Student: How can a binder cover a patch of aromatic and aliphatic side chains while also suiting the charged and polar groups around it? That is the problem on this DUF3303 domain-containing protein from a Caldilineaceae bacterium.

The target is: MKFLIVSKPRGSILQNASPEAIQQGKDMIQQGMDKGIIEAAYGLVSGGSVWVVNVDSNESLATWLRRYKFIYVHDVEVTPITDLNDLLDGYISHRS

The starting minibinder is: MSLLERAAEVMDDMFDLYEEAQAAGLDDLAEKIKGDLSILAFFFFFAIFAEEGEDEESRKAFEKAVNFAEKSLEDFRELFEREKKKR

Predicted starting complex, target first:
């Protein structure tokens, strides 16, 4: 399943993160991208980040958002998404 | 204790320390802890995805991040006690 995740740290907190924490984060992002789990990751110019991720289920995503304090330190929006061409092909097939 | 359990425990402990620093009025320390929490929360969230494949390279990267977080927690605890004694 594919999800669009938009997250913003609560307050101005990324500037206070240690360089070592940031480097660990970059390394883990690269691992997730290499495996196709993270399809895309961008920084928002206004602050925060946006991600496209592949997760097995809604339940897995919900558990992980809570397990590591993510929702306690970030404001998070989660939107299920699909490939646009697949969606449009589905409309074409339905009308056929 | 599994890496996933160690990651959850260190994040719980670091969040508790952040709240203690806030309650003690140690704002500079609290902001530093919150900075690391915010970055690590992201990365531990995505590191779980990397472990699903039983890949040794991904597991080592995850273990390295957990080791860092545990060291960071110890360092922050030490700073908390020093700053608290100044008051």

Tutor: Structures and binding effects here are computed, with a model judging each interface, so nothing is measured. Mutations are on the binder, and their contact partners are on the target unless I say otherwise. Each mutant is built on and compared with the incumbent, the best design so far.

Student: What about E52K with F68H? E52 has no stable target contact, and F68, on helix 3, rests against E20, A21 and Q24.

Tutor: The pair is predicted to be tolerated, without gain, so the starting design stays. H68 keeps those partners, suggesting either ring fits, while K52 forms a salt bridge with target D56.

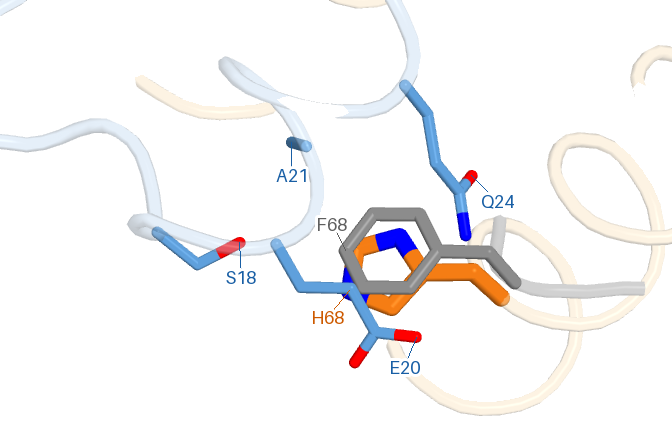
F68H beside target E20, A21 and Q24, with the old side chain gray, the new orange and target residues blue. In every panel, a dashed line is a polar contact in that particular model; the text goes by what most predictions agree on, which may be fewer bonds.

Student: And E31Q, G35A and F45L, on helix 2? E31 and G35 graze the loop around N16, and F45 sits against I5, L61, W64 and L65.

Tutor: The score hardly moves. Q31 remains peripheral, A35 meets I13, N16 and A17, and L45 contacts W64, L65 and F70. Leucine may preserve enough hydrophobic contact.

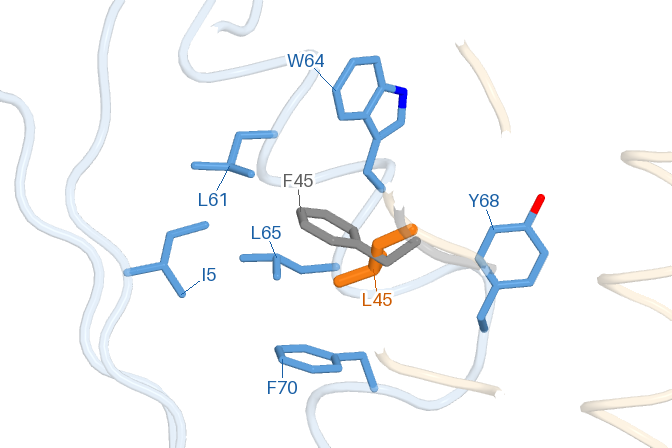
F45L among target I5, L61, W64, L65 and F70.

Student: Suppose F68H comes with I48K, where I48 lies against W64 and Y68?

Tutor: That is computed to be neutral. K48 retains W64, perhaps through its hydrocarbon stem, and H68 retains E20 and A21.

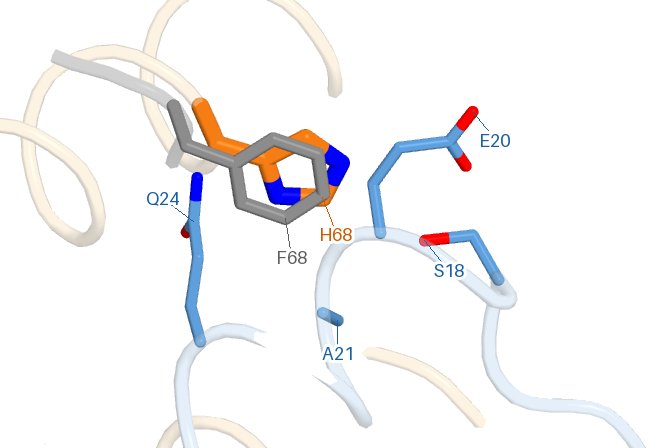
F68H near target S18, E20, A21 and Q24.

Student: How about F45V, in that hydrophobic pocket, with A47M? A47 just brushes M28.

Tutor: The modelled interface holds level. V45 touches W64, L65, Y68 and F70, and M47 settles on M28. One change could be offsetting the other.

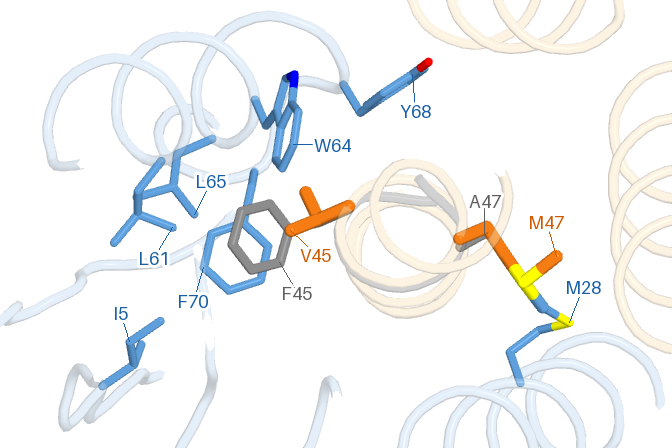
F45V and A47M with target M28, W64, L65 and F70.

Student: What of K34L, F42M and F68H together? K34 touches I13 and hydrogen-bonds to the R10 backbone, while F42 contacts S7, W51, F70 and H74.

Tutor: This mutant is far superior by the score and becomes the incumbent. L34 lies against R10, G11 and V73, M42 keeps W51, F70 and H74, and binder S38 gains hydrogen bonds to the G11 and V73 backbones. Helix 2 may seat better, though no single mutation can take the credit.

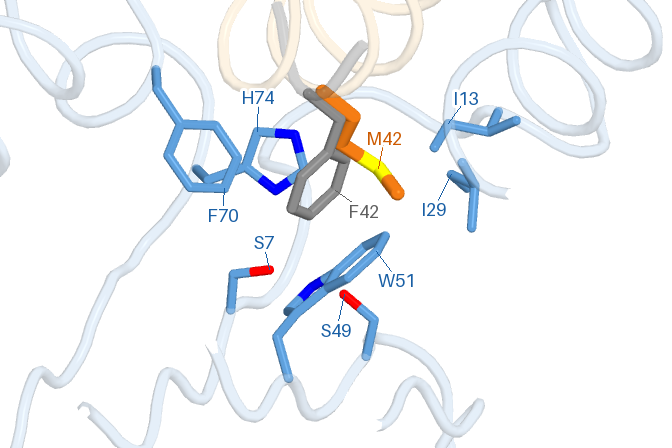
F42M among target S7, W51, F70 and H74.

Student: And E31I with F44Y? E31 skims N16, and F44 leans on Y68.

Tutor: They are expected to hurt. I31 contacts N16 and Y44 keeps Y68, but binder L37 loses V73 and binder S38 loses its bond to G11, suggesting a disturbed fit.

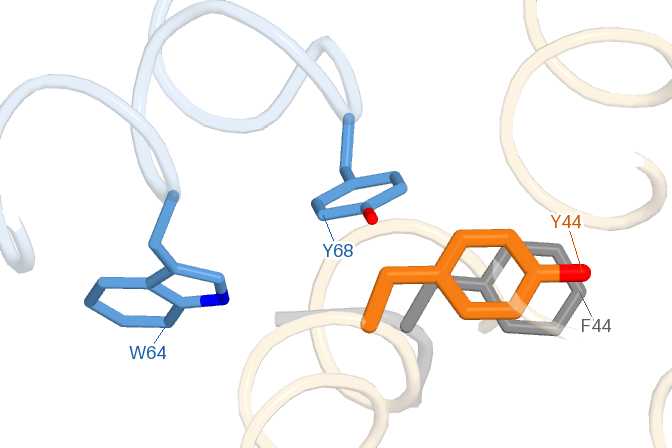
F44Y beside target W64 and Y68.

Student: What happens with M42H and F49Y? M42 touches W51, F70 and H74, and F49 touches Q31, G32, K35 and I37.

Tutor: The modelled interface deteriorates. H42 adds hydrogen bonds to S7, S49 and H74, while Y49 contacts I37 and V55. Those bonds may not repay the cost of stripping water from polar groups.

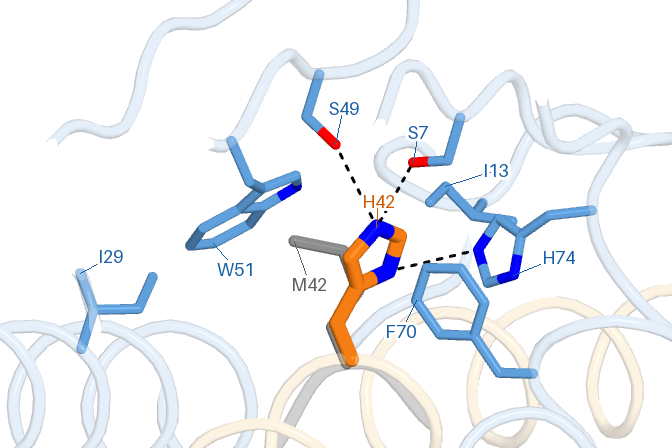
M42H with target S7, S49, W51 and H74.

Student: Take I48V with S58G. I48 contacts W64, and S58 hydrogen-bonds to Q31.

Tutor: The combination is computed to be unfavorable. V48 still reaches W64, but G58 loses the hydrogen bond, and glycine may also loosen helix 3.

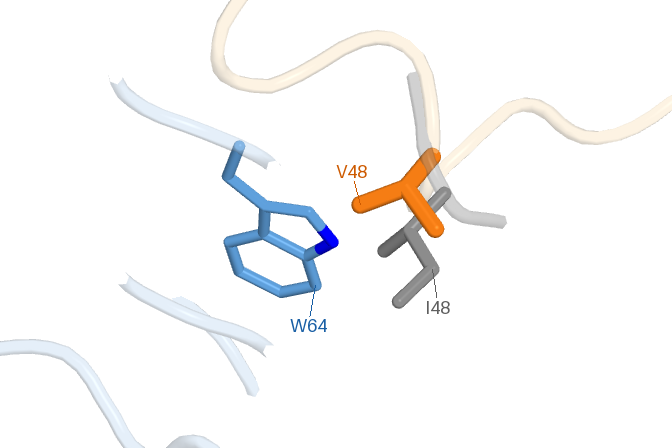
I48V beside target W64.

Student: How do L4I, L34Q and F43Y fare? L4 has a backbone hydrogen bond to Y68, L34 covers R10, G11 and V73, and F43 meets A21, I22, Q24 and G25.

Tutor: They are predicted to be severely damaging. I4 keeps its bond and adds R67, Q34 bonds to the R10 backbone but gives up V73, and Y43 contacts G25 and I29. Added polarity at two packing positions is a plausible cause.

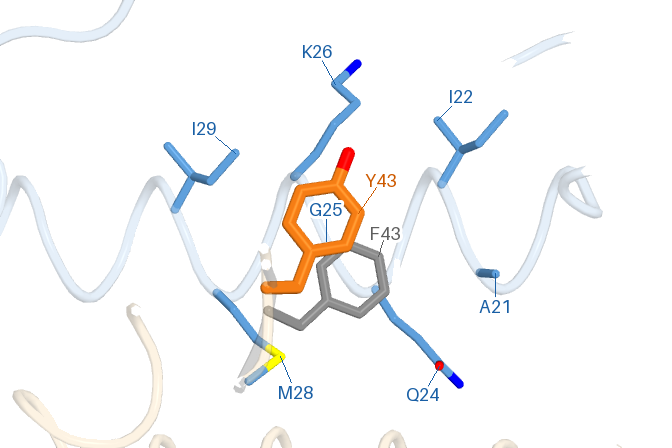
F43Y near target A21, I22, G25 and I29.

Student: And F45R alone, replacing the ring against I5, L61, W64 and L65?

Tutor: It is far inferior by the score. R45 loses those partners and rests only on F70. This hydrophobic pocket probably cannot accommodate a charge.

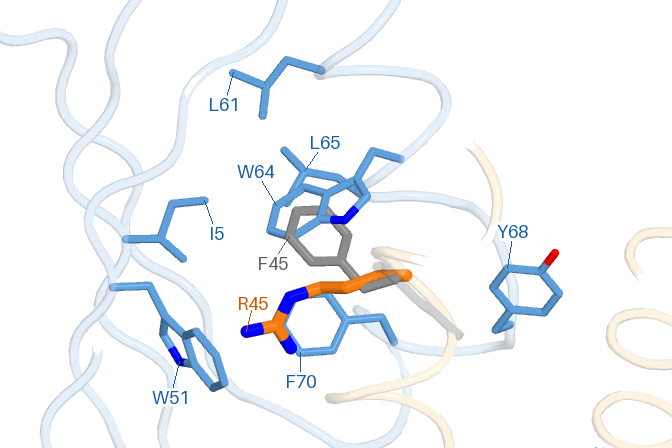
F45R among target I5, L61, W64, L65 and F70.

Student: What about F15R, E31V and F43I? F15 covers K69, Y72 and V73, E31 grazes N16, and F43 lies along the helix around G25.

Tutor: The modelled interface deteriorates sharply. R15 keeps Y72 but brings its positive charge near K69, V31 meets N16, and I43 touches Q24, G25 and M28. Repulsion and lost aromatic packing may both contribute, and binder L34 loses its contacts too.

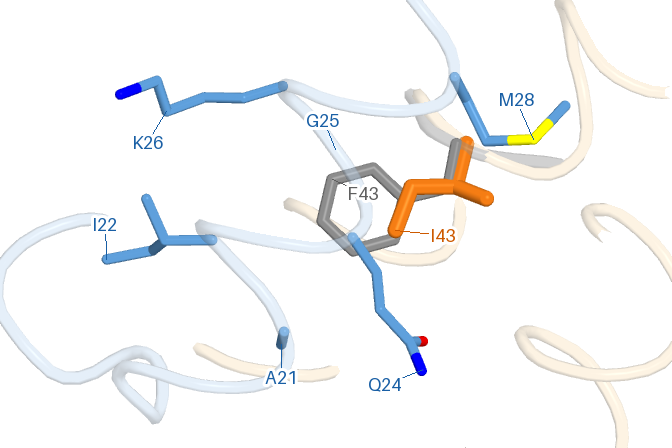
F43I near target A21, Q24, G25 and M28.

Student: Consider F44G with I48K. F44 rests on Y68, and I48 on W64.

Tutor: Together they are expected to help, and both are carried forward. Neither new residue makes firm target contact, but binder I39, F45 and F46 pick up G25, W51 and M28 respectively. Removing bulk may let the helix settle differently.

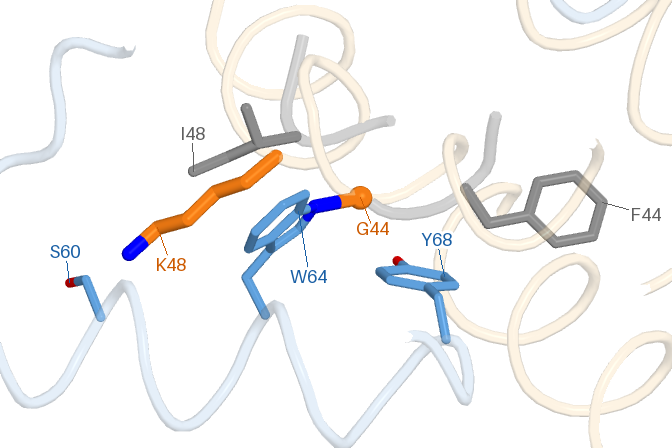
F44G and I48K with target S60, W64 and Y68.

Student: And L4G? L4 now only brushes R67 and Y68.

Tutor: It is predicted to be tolerated, leaving the incumbent in place. G4 makes a backbone hydrogen bond to Y68, so the side chain seems dispensable.

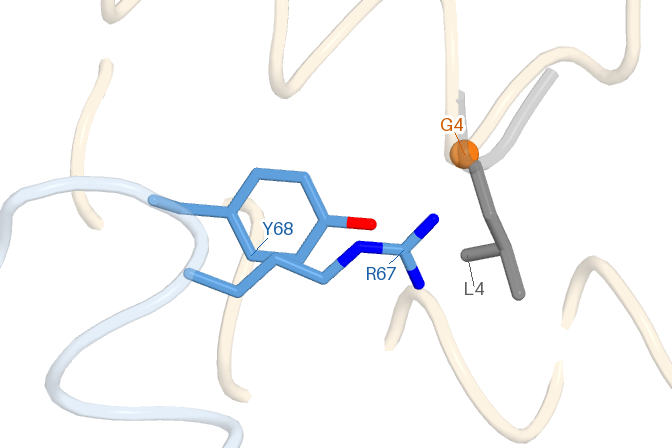
L4G beside target R67 and Y68.

Student: What do G44S and S58A do? G44 scarcely reaches W64 and Y68, and S58 hydrogen-bonds to Q31.

Tutor: They are computed to be favorable, giving a new incumbent. S44 hydrogen-bonds to the W64 backbone and touches L65, while A58 only grazes Q31 and K35. The new bond may outweigh the lost one, and both replacements generally suit a helix better.

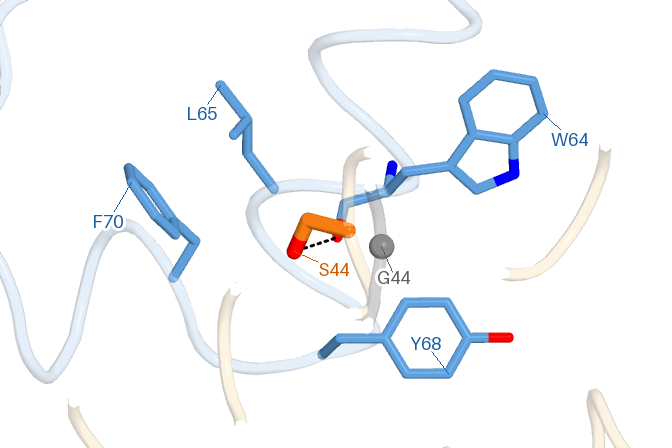
G44S among target W64, L65, Y68 and F70.

Student: How about G35A by itself? G35 skims S12, I13, N16 and A17.

Tutor: By the score it is a tie, so glycine stays. A35 contacts N16 and A17, but gains and losses elsewhere may cancel.

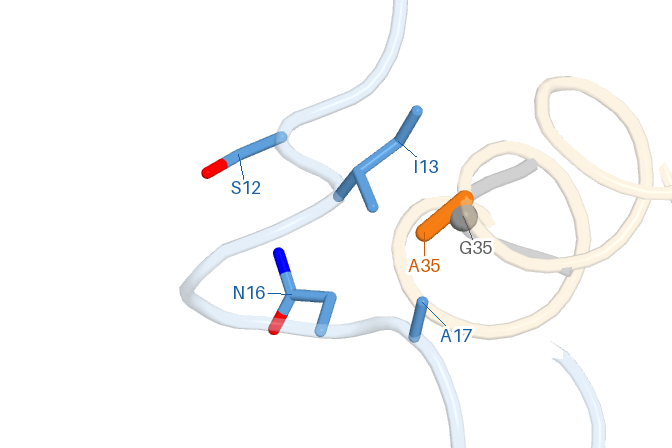
G35A near target S12, I13, N16 and A17.

Student: And A61P with H68Q? A61 lightly touches Q24 and Q31, while H68 meets E20, A21 and Q24.

Tutor: They are expected neither to help nor to hurt, and are not kept. P61 reaches D27, M28 and Q31, and Q68 loses A21. That loss, or helix strain from proline, might offset the added packing.

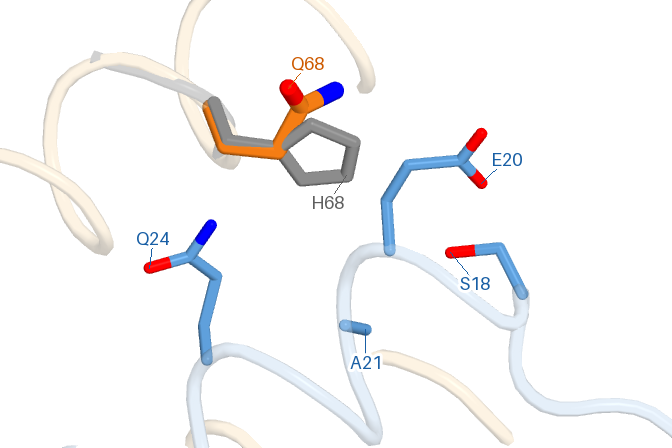
H68Q beside target E20, A21 and Q24.

Student: What if that lightly engaged alanine changes alone, as A61V?

Tutor: That is predicted to be advantageous, and it is kept. V61 also contacts D27, M28 and Q31, plausibly filling the space without proline's backbone cost.

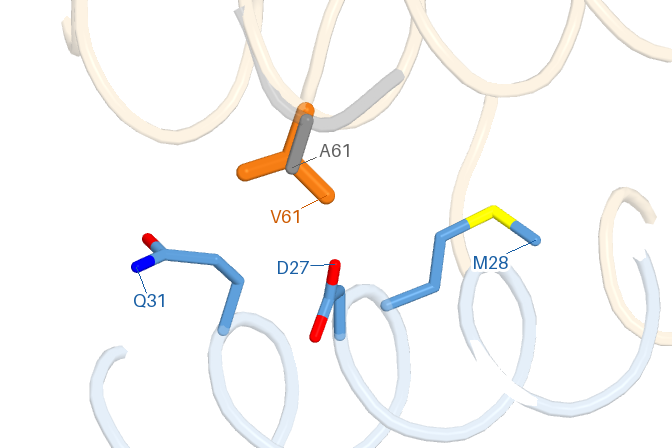
A61V against target D27, M28 and Q31.

Student: Which design is best overall?

Tutor: This last one, which is far superior to the start by the score. It carries K34L, F42M, F44S, I48K, S58A, A61V and F68H.

Its sequence is: MSLLERAAEVMDDMFDLYEEAQAAGLDDLAEKILGDLSILAMFSFFAKFAEEGEDEEARKVFEKAVNHAEKSLEDFRELFEREKKKR

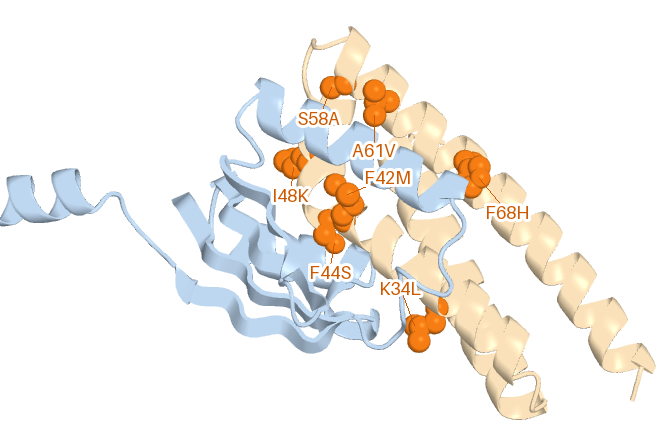
The final complex, with the target pale blue, the binder pale orange and side chains that differ from the start as orange spheres.

Student: So what does this target want from a binder?

Tutor: The predictions favor a largely hydrophobic face on helix 2. Binder F45 fills the pocket at target I5, W51, V53, L65 and F70; leucine and valine are tolerated there in combinations, but arginine is not. The favored design also has L34 against target V73, M42 against W51, and F43 and F46 against M28, with a small hydrogen-bonding serine at binder position 44.

On the flanks, they favor valine at binder position 61 and retain the aromatic F15, along with salt bridges from binder D12 and D55 to target K69 and K35. Binder positions 4 and 68 appear permissive. Avoid charge in the pocket and, on the weaker evidence of combined mutations, positive charge beside target K69 or added polarity at binder positions 34, 42 and 43.